# Fitting a minibinder to a SWIM-type domain-containing protein

The surface this binder covers is mostly helical: a methionine-rich hydrophobic patch bordered by glutamates and a lysine. It belongs to a SWIM-type domain-containing protein from Lignipirellula cremea, and the sequence here may represent just one domain.

Target sequence: MKQDKQAKEGWVHQVASNLEPTLRKLRFRKSGKTKFKRTLNGCECRYLISIRHPRYSTDQHQLYINPCIHVFYQELEEAHCKLVGKPFNRDFPTLGGSLGLYKEGGNSEEWPIDSRESATALIGHLEEDISMVAMPFWEALATRSKMLEAIEGGQKWAKRSDSWKYVHVILIYVERGIDNAMQFVAENPKKFREFSEETLKYKLLNLQAFKDKI

The binder has 64 residues arranged in three helices.

Starting design: MSVEKMKERLAYLKANGKNGNYLDEFKELEKEYRRLFKSPEATWEELSEATKKLIETYEKAIKN

Backbone model:
């Protein structure tokens, strides 16, 4: 038996309310009904709950939630959007996605909810994921130099964000200059198939104003 | 990975004669982690340090 949409939204808002004490202890503030954010070393860190309503009659659950974790650097994300030719949108992360992607074994992860009681039963698991997965994620990415280090070396999960390769090449450009950025592109031709090397070089050079701000 | 799953893996290693003191060390670190997690006065820095100790101990234990 399916619940109406209003009741299901109430369950998700209860999940957010029940997580709020833990997130406030971590200095996050609520920025929406299911969204939380804080600044850490100049980076905006976010915890948010996405909702999926089942589309098929064979689904056994009323709804699913997908906790997501983000880092956001405005100037870096503006540069990324300019580089790839997409409109800037603050709601998208610089790096991030489903929290499950950042676990060992890493998959996008959804949690089923069928009642107020099943929503309440998730809270301990979600709180543990915040401390064990989200906190290391935010700390590893909370400065631009840490973000570059995470992408290049010891944090292979950093490459699970859709934007990682462009964020990576922009950071190399900012930190090490155009020649090093183009060397990275040349060493990874399959990863940058959307643009020729010549085109990508011009796009990076057109970011000069952002380079000074990043 | 959850703290419980980490403990299960460490118990497996101990039962197979490997890295025997890491499970006990992990359990002691878990007590402090759980205390801080439940405490309304615990700070980000305290919880982060407790979490880091758990992860580091686990990683040392599973490294050959």
């Amino acid at each position: 038996m399916k619940q109406d949409k209003q009741a299901k939204e109430g369950w998700v808002h209860q999940v957010a309310s029940n997580l709020e004490p833990t997130l406030r202890k971590l200095r996050f503030r609520k920025s929406g009904k299911t969204k939380f954010k804080r600044t850490l070393n100049g980076c905006e860190c976010r915890y948010l709950i996405s909702i999926r309503h089942p589309r098929y009659s064979t689904d056994q659950h009323q709804l699913y939630i997908n906790p997501c974790i983000h880092v956001f650097y405005q100037e870096l994300e503006e540069a990324h959007c300019k580089l790839v030719g997409k409109p800037f949108n603050r709601d998208f992360p610089t790096l991030g996605g489903s929290l499950g992607l950042y676990k060992e074994g890493g998959n996008s992860e959804e949690w089923p909810i069928d009642s107020r009681e099943s929503a309440t039963a998730l809270i301990g698991h979600l709180e543990e994921d915040i401390s064990m997965v989200a906190m290391p994620f935010w700390e590893a990415l909370a400065t631009r130099s840490k973000m570059l280090e995470a992408i290049e070396g010891g944090q292979k999960w950093a490459k699970r964000s859709d934007s990682w390769k462009y964020v990576h090449v922009i950071l190399i450009y900012v930190e090490r200059g155009i020649d090093n950025a183009m060397q990275f592109v040349a060493e990874n031709p399959k990863k940058f198939r959307e643009f020729s090397e010549e085109t990508l070089k011009y796009k990076l050079l057109n970011l000069q104003a952002f380079k000074d701000k990043i | 990975m959850s703290v419980e799953k980490m403990k299960e893996r460490l118990a497996y290693l101990k039962a197979n004669g490997k890295n025997g003191n890491y499970l006990d060390e992990f359990k002691e670190l878990e007590k402090e982690y759980r205390r801080l997690f439940k405490s309304p006065e615990a700070t980000w820095e305290e919880l982060s340090e407790a979490t880091k100790k758990l992860i580091e101990t686990y990683e040392k234990a599973i490294k050959n």

All structures and binding effects described here are computed estimates, and none has been tested by experiment. Each mutant is made from the best design so far and compared with it. Residues belong to the binder unless marked as the target's.

## The connecting loop and the methionine patch

S39, in the loop between helices 2 and 3, makes a backbone hydrogen bond to target K25. What does S39W do?

Prediction: The mutant ranks lower and cannot be placed reliably on the target. A bulky ring may disturb the loop shape that presents the backbone to the lysine.

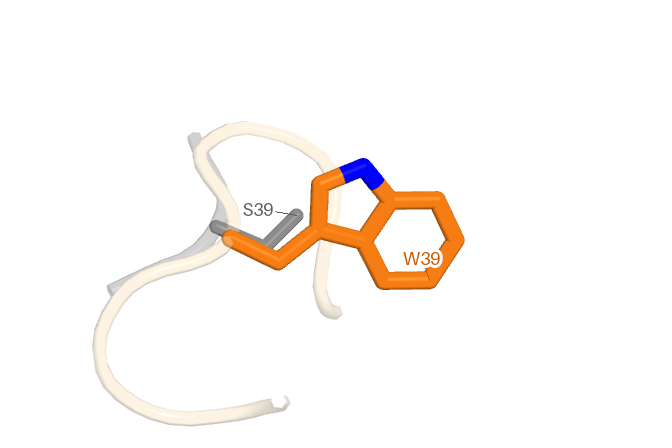
S39W, with no target residue near enough to draw; close-ups show old side chains in gray, new ones in orange and target residues in blue. Throughout, dashed lines are the polar contacts of just the one model drawn; the discussion ignores those that don't recur across predictions.

R9 in helix 1 has no consistent target partner, while L47 in helix 3 rests against target S131 and M135. How does R9S/L47M fare?

Prediction: The ranking hardly moves, and neither substitution is kept. M47 still meets target M135, though both it and F37 lose touch with target S131. Methionine seems a passable hydrophobic stand-in.

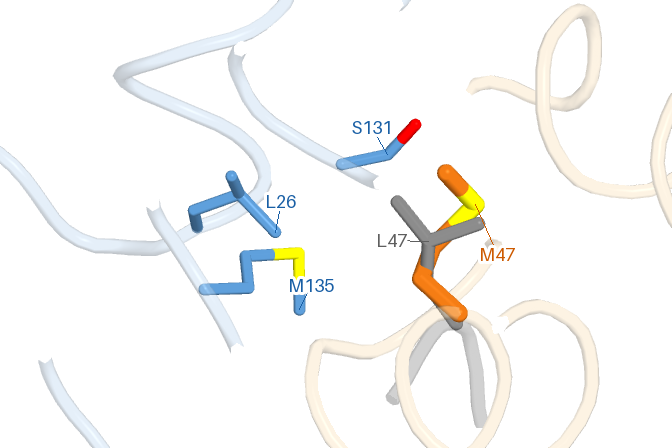
L47M beside target L26, S131 and M135.

Y33 in helix 2 hydrogen-bonds to target S131 and lies against target M132. What follows from Y33Q?

Prediction: It ranks higher and is carried forward. Q33 keeps the hydrogen bond without the methionine contact, while L54 now reaches target M132 and F37 reaches target T22. A slimmer polar side chain may let its neighbors settle more comfortably.

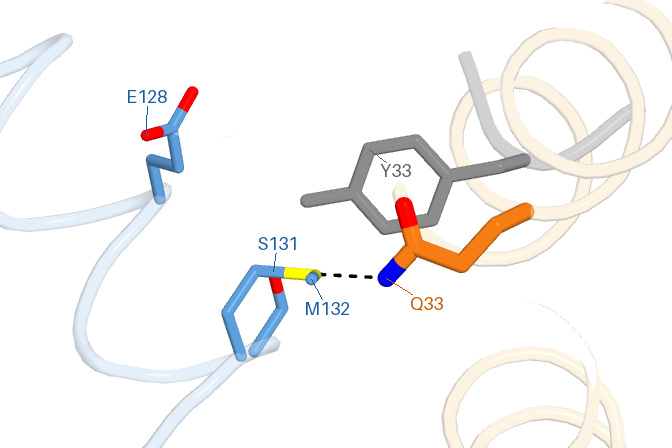
Y33Q with target E128, S131 and M132.

T51 in helix 3 sits against target M132. What happens with T51Q?

Prediction: This mutant ranks much lower, with no dependable binding arrangement. A longer polar side chain probably fits poorly against the methionine, where its amide would lack good partners.

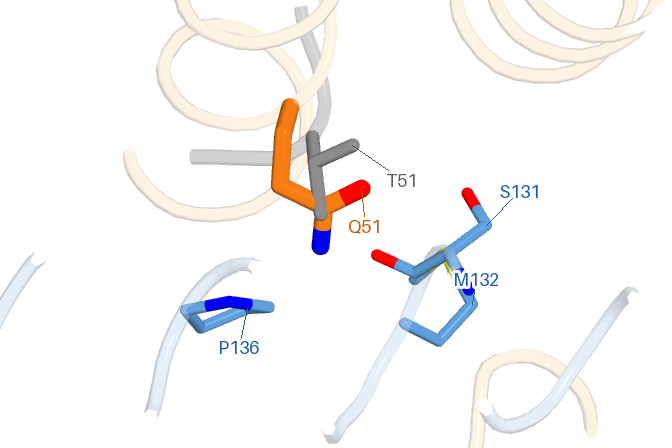
T51Q near target S131, M132 and P136.

P40 in the loop only grazes target K25. How does P40A compare?

Prediction: It ranks lower, and the binder's placement becomes uncertain. So slight a contact explains little, but proline restricts the backbone and may hold the loop in shape.

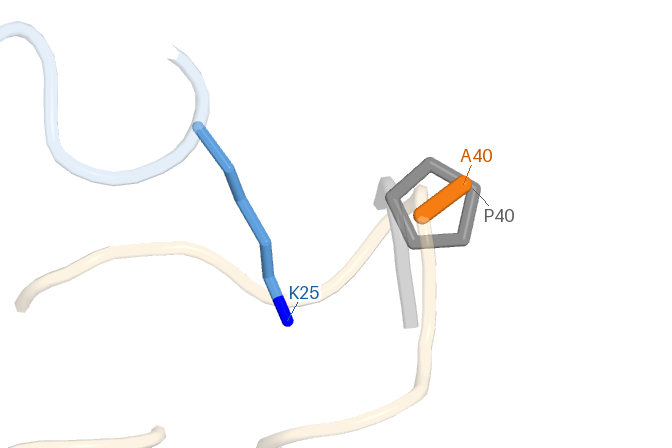
P40A next to target K25.

## The starts of helices 3 and 1

W44 in helix 3 nestles among target L26, L40, M135 and W138 and hydrogen-bonds to target E139. What is the effect of W44R?

Prediction: The mutant ranks lower. The binder docks differently, and R44 finds no lasting partner. Arginine can donate hydrogen bonds, but its charge is probably ill suited to this hydrophobic site.

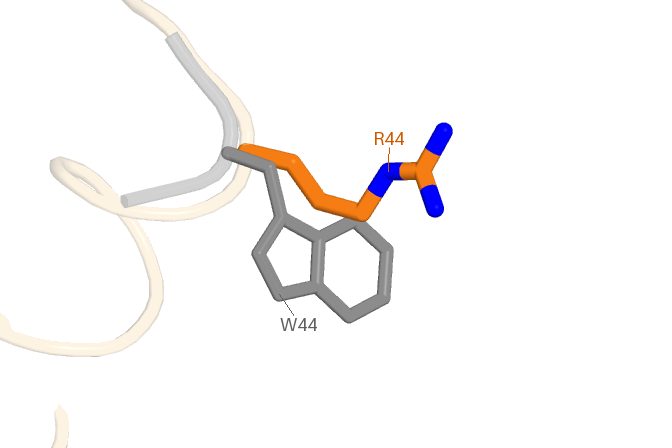
W44R, with the old binder laid onto the new pose and no target residue close enough to draw.

W44 shares one of its partners, target M135, with L47. Where does W44I/L47Q land?

Prediction: It ranks far lower, and no trustworthy complex emerges. Isoleucine lacks tryptophan's broad ring and hydrogen bond donor, and glutamine brings polarity to a greasy surface. Either or both could be responsible.

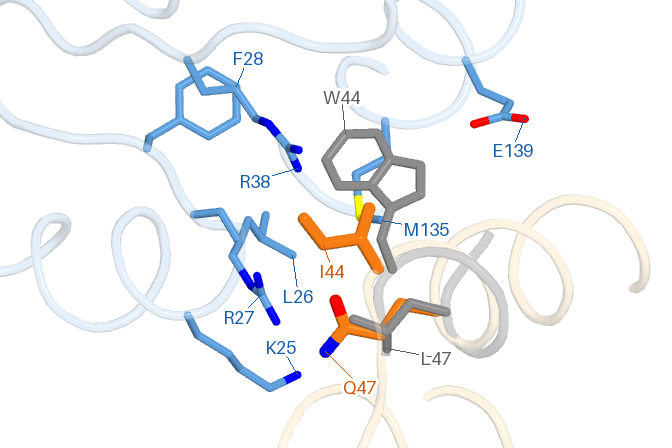
W44I/L47Q laid onto the earlier pose, with target residues including L26, F28, M135 and E139.

V3 in helix 1 touches target E128 and M132 and makes a backbone hydrogen bond to that glutamate. R34 in helix 2 has no stable target contact in the best design so far. What does V3L/R34E bring?

Prediction: The pair ranks much lower, leaving the docking unresolved. Leucine may crowd the valine's site, or E34 may repel target E128; the two effects cannot be separated.

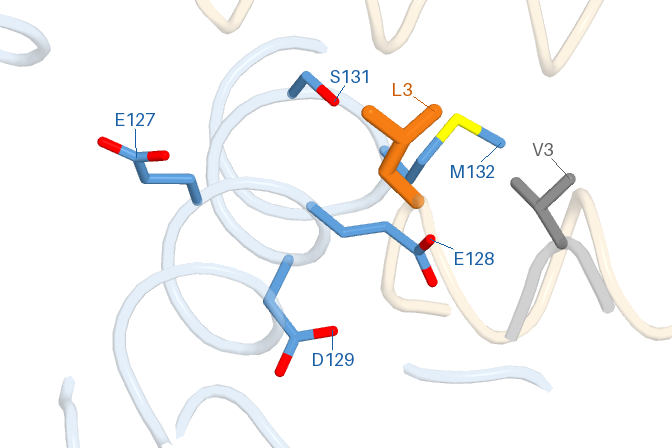
V3L laid onto the earlier pose, with target residues including E128 and M132.

V3 meets target E128 and M132, while W44 covers the patch around target M135 and bonds to target E139. What about V3L/W44Y?

Prediction: This mutant also ranks far lower and has no reliable placement. Tyrosine may not reproduce tryptophan's shape and bonding geometry. V3L is common to both poorly ranked pairs but is never tried alone, so its share is unknown.

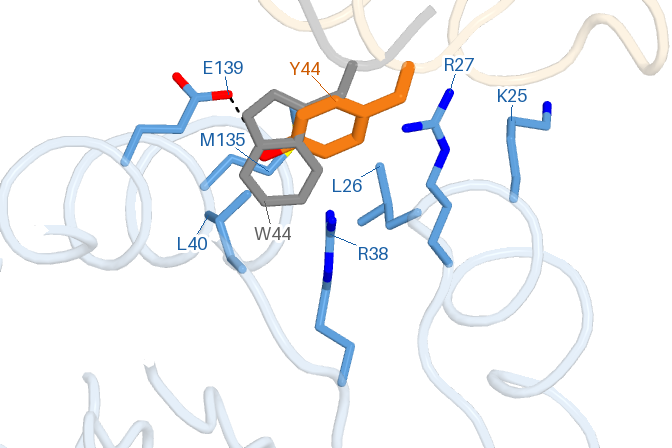
W44Y with target residues including L26, L40, M135 and E139.

## Helix 2 and the charged rim

E4 in helix 1 makes no persistent target contact, and K38 at the end of helix 2 just brushes target K25. How does E4R/K38H turn out?

Prediction: It ranks higher, and both substitutions are kept. R4 and H38 engage the target no more than their predecessors, and L54 loses its contact with target M132. The contacts do not explain the gain.

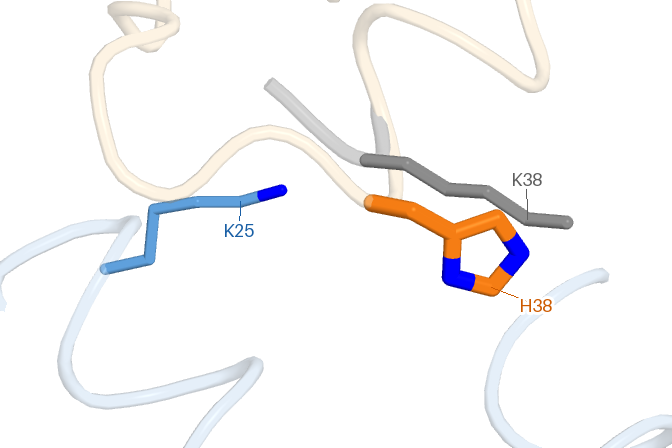
K38H beside target K25.

F37 in helix 2 lies against target T22, E127 and S131, with a backbone hydrogen bond to target K25. What does F37L change?

Prediction: The mutant ranks much higher and becomes the best design so far. L37 retains the backbone bond and the contact with target E127. Elsewhere, R34 now leans on target E128 and forms a salt bridge with it, and L47 regains target S131. The smaller side chain plausibly lets the helix seat better, despite touching less itself.

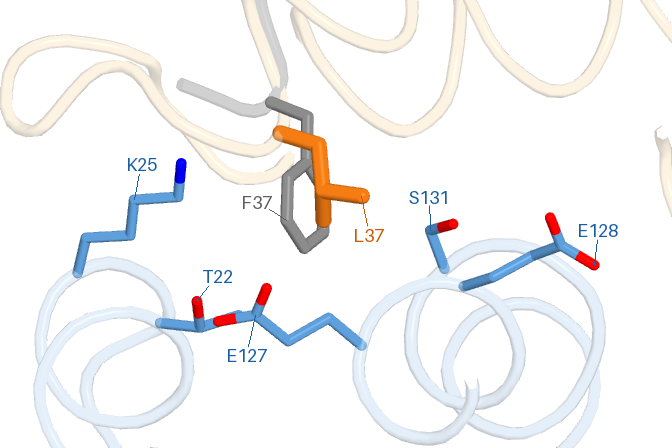
F37L among target T22, K25, E127, E128 and S131.

L37 now touches target E127 and bonds through its backbone to target K25. How does L37Y compare?

Prediction: It ranks far lower, without a convincing docked structure. Space here appears limited: leucine fits, phenylalanine fits less well, and tyrosine's extra hydroxyl may be too much.

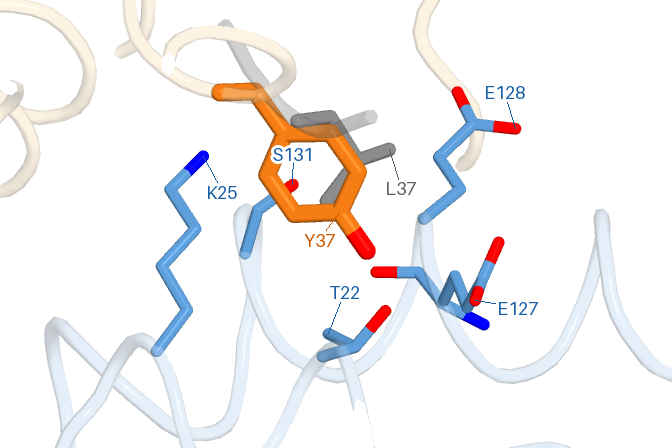
L37Y among target T22, K25, E127, E128 and S131.

R34 rests on target E128 and pairs with its charge. What comes of R34F?

Prediction: The two designs rank about level, and R34 stays. F34 has no regular target partner, which suggests that this salt bridge adds little to predicted binding.

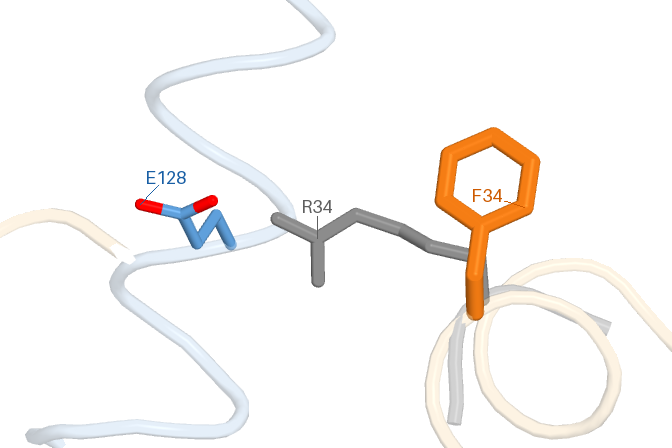
R34F near target E128.

## The face of helix 3

L47 contacts target S131 and M135, and T51 contacts target M132. What is the result of L47M/T51L?

Prediction: The mutant ranks much lower, and its position on the target is unclear. L47M is tolerated alongside R9S in an earlier design, so suspicion falls on T51L, though it is not isolated. Together with T51Q, this suggests little room at position 51.

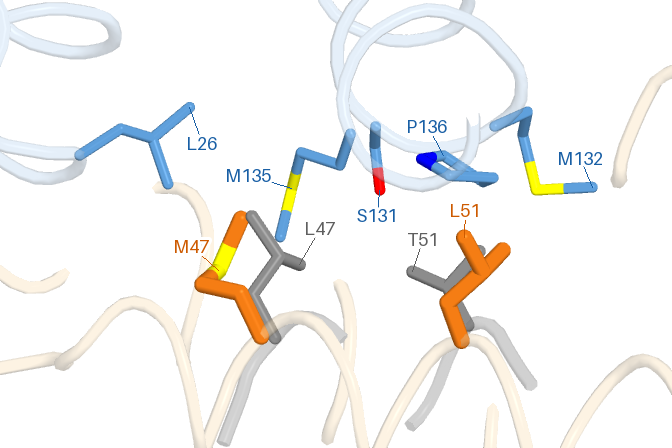
L47M/T51L with target L26, S131, M132, M135 and P136.

K52 forms a salt bridge with target E139. How does K52N fare?

Prediction: It ranks lower. N52 only skims the glutamate, although L54 recovers its contact with target M132. Lysine's reach and positive charge probably both count here.

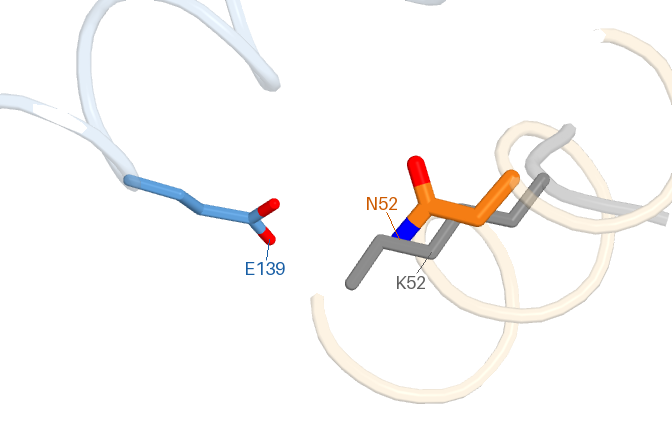
K52N beside target E139.

## The loop and the neighboring rim

P40 still makes only glancing contact with target K25. What happens with P40W?

Prediction: This substitution ranks far lower, even though W40 reaches target P21 and L54 meets target M132. As with P40A, losing proline's hold on the loop is a plausible cost, and added contacts do not offset it.

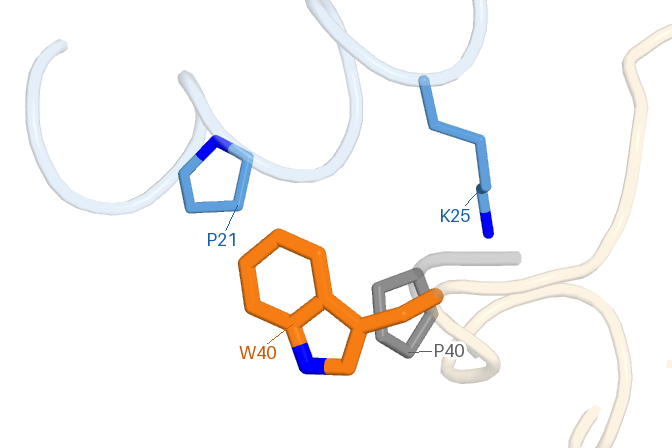
P40W with target P21 and K25.

R34 has its salt bridge to target E128, and P40 lightly touches target K25. Where does R34S/P40M stand?

Prediction: It ranks much lower. S34 loses the glutamate, while M40 merely brushes the lysine. Since R34F is neutral and the other P40 substitutions both rank lower, the missing proline is the likelier cause, though serine may contribute.

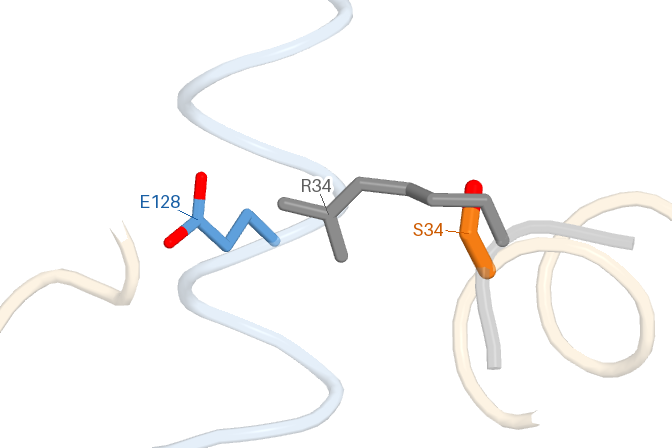
R34S near target E128.

## The whole interface

The overall best design carries E4R/Y33Q/F37L/K38H. It ranks far higher than the starting design, and its interface is modeled with confidence.

Final design: MSVRKMKERLAYLKANGKNGNYLDEFKELEKEQRRLLHSPEATWEELSEATKKLIETYEKAIKN

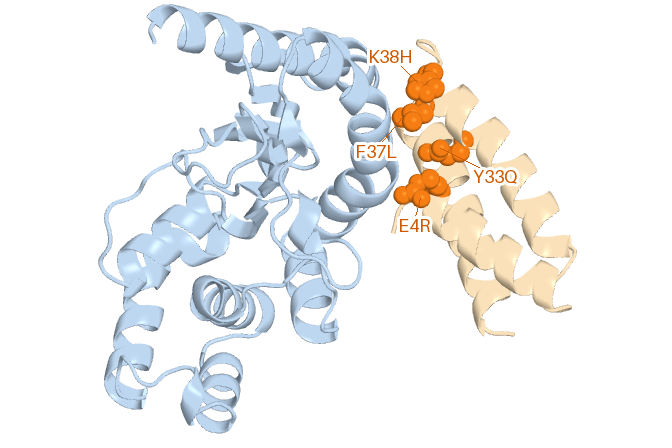
The final complex, with the target in pale blue, the binder in pale orange and side chains that differ from the start as orange spheres.

The predictions favor a closely fitted hydrophobic center. Tryptophan at position 44 covers target L26, F28, M135 and W138 while hydrogen-bonding to target E139. A nonpolar residue at 47 meets target M135, and V3, M6, I55 and a compact T51 surround target M132.

Around that center, they favor glutamine at 33 bonding to target S131, leucine at 37, and lysine at 52, which joins S48 in engaging target E139. The backbones of L36, L37 and S39 hold target K25, and the loop does best with its S39 and P40 intact. Position 34 appears more forgiving, and R4 and H38 are supported only as a pair.

The models argue against aromatic rings at 37, longer side chains at 51, a bulky residue at 39, and giving up P40, W44 or the charge of K52.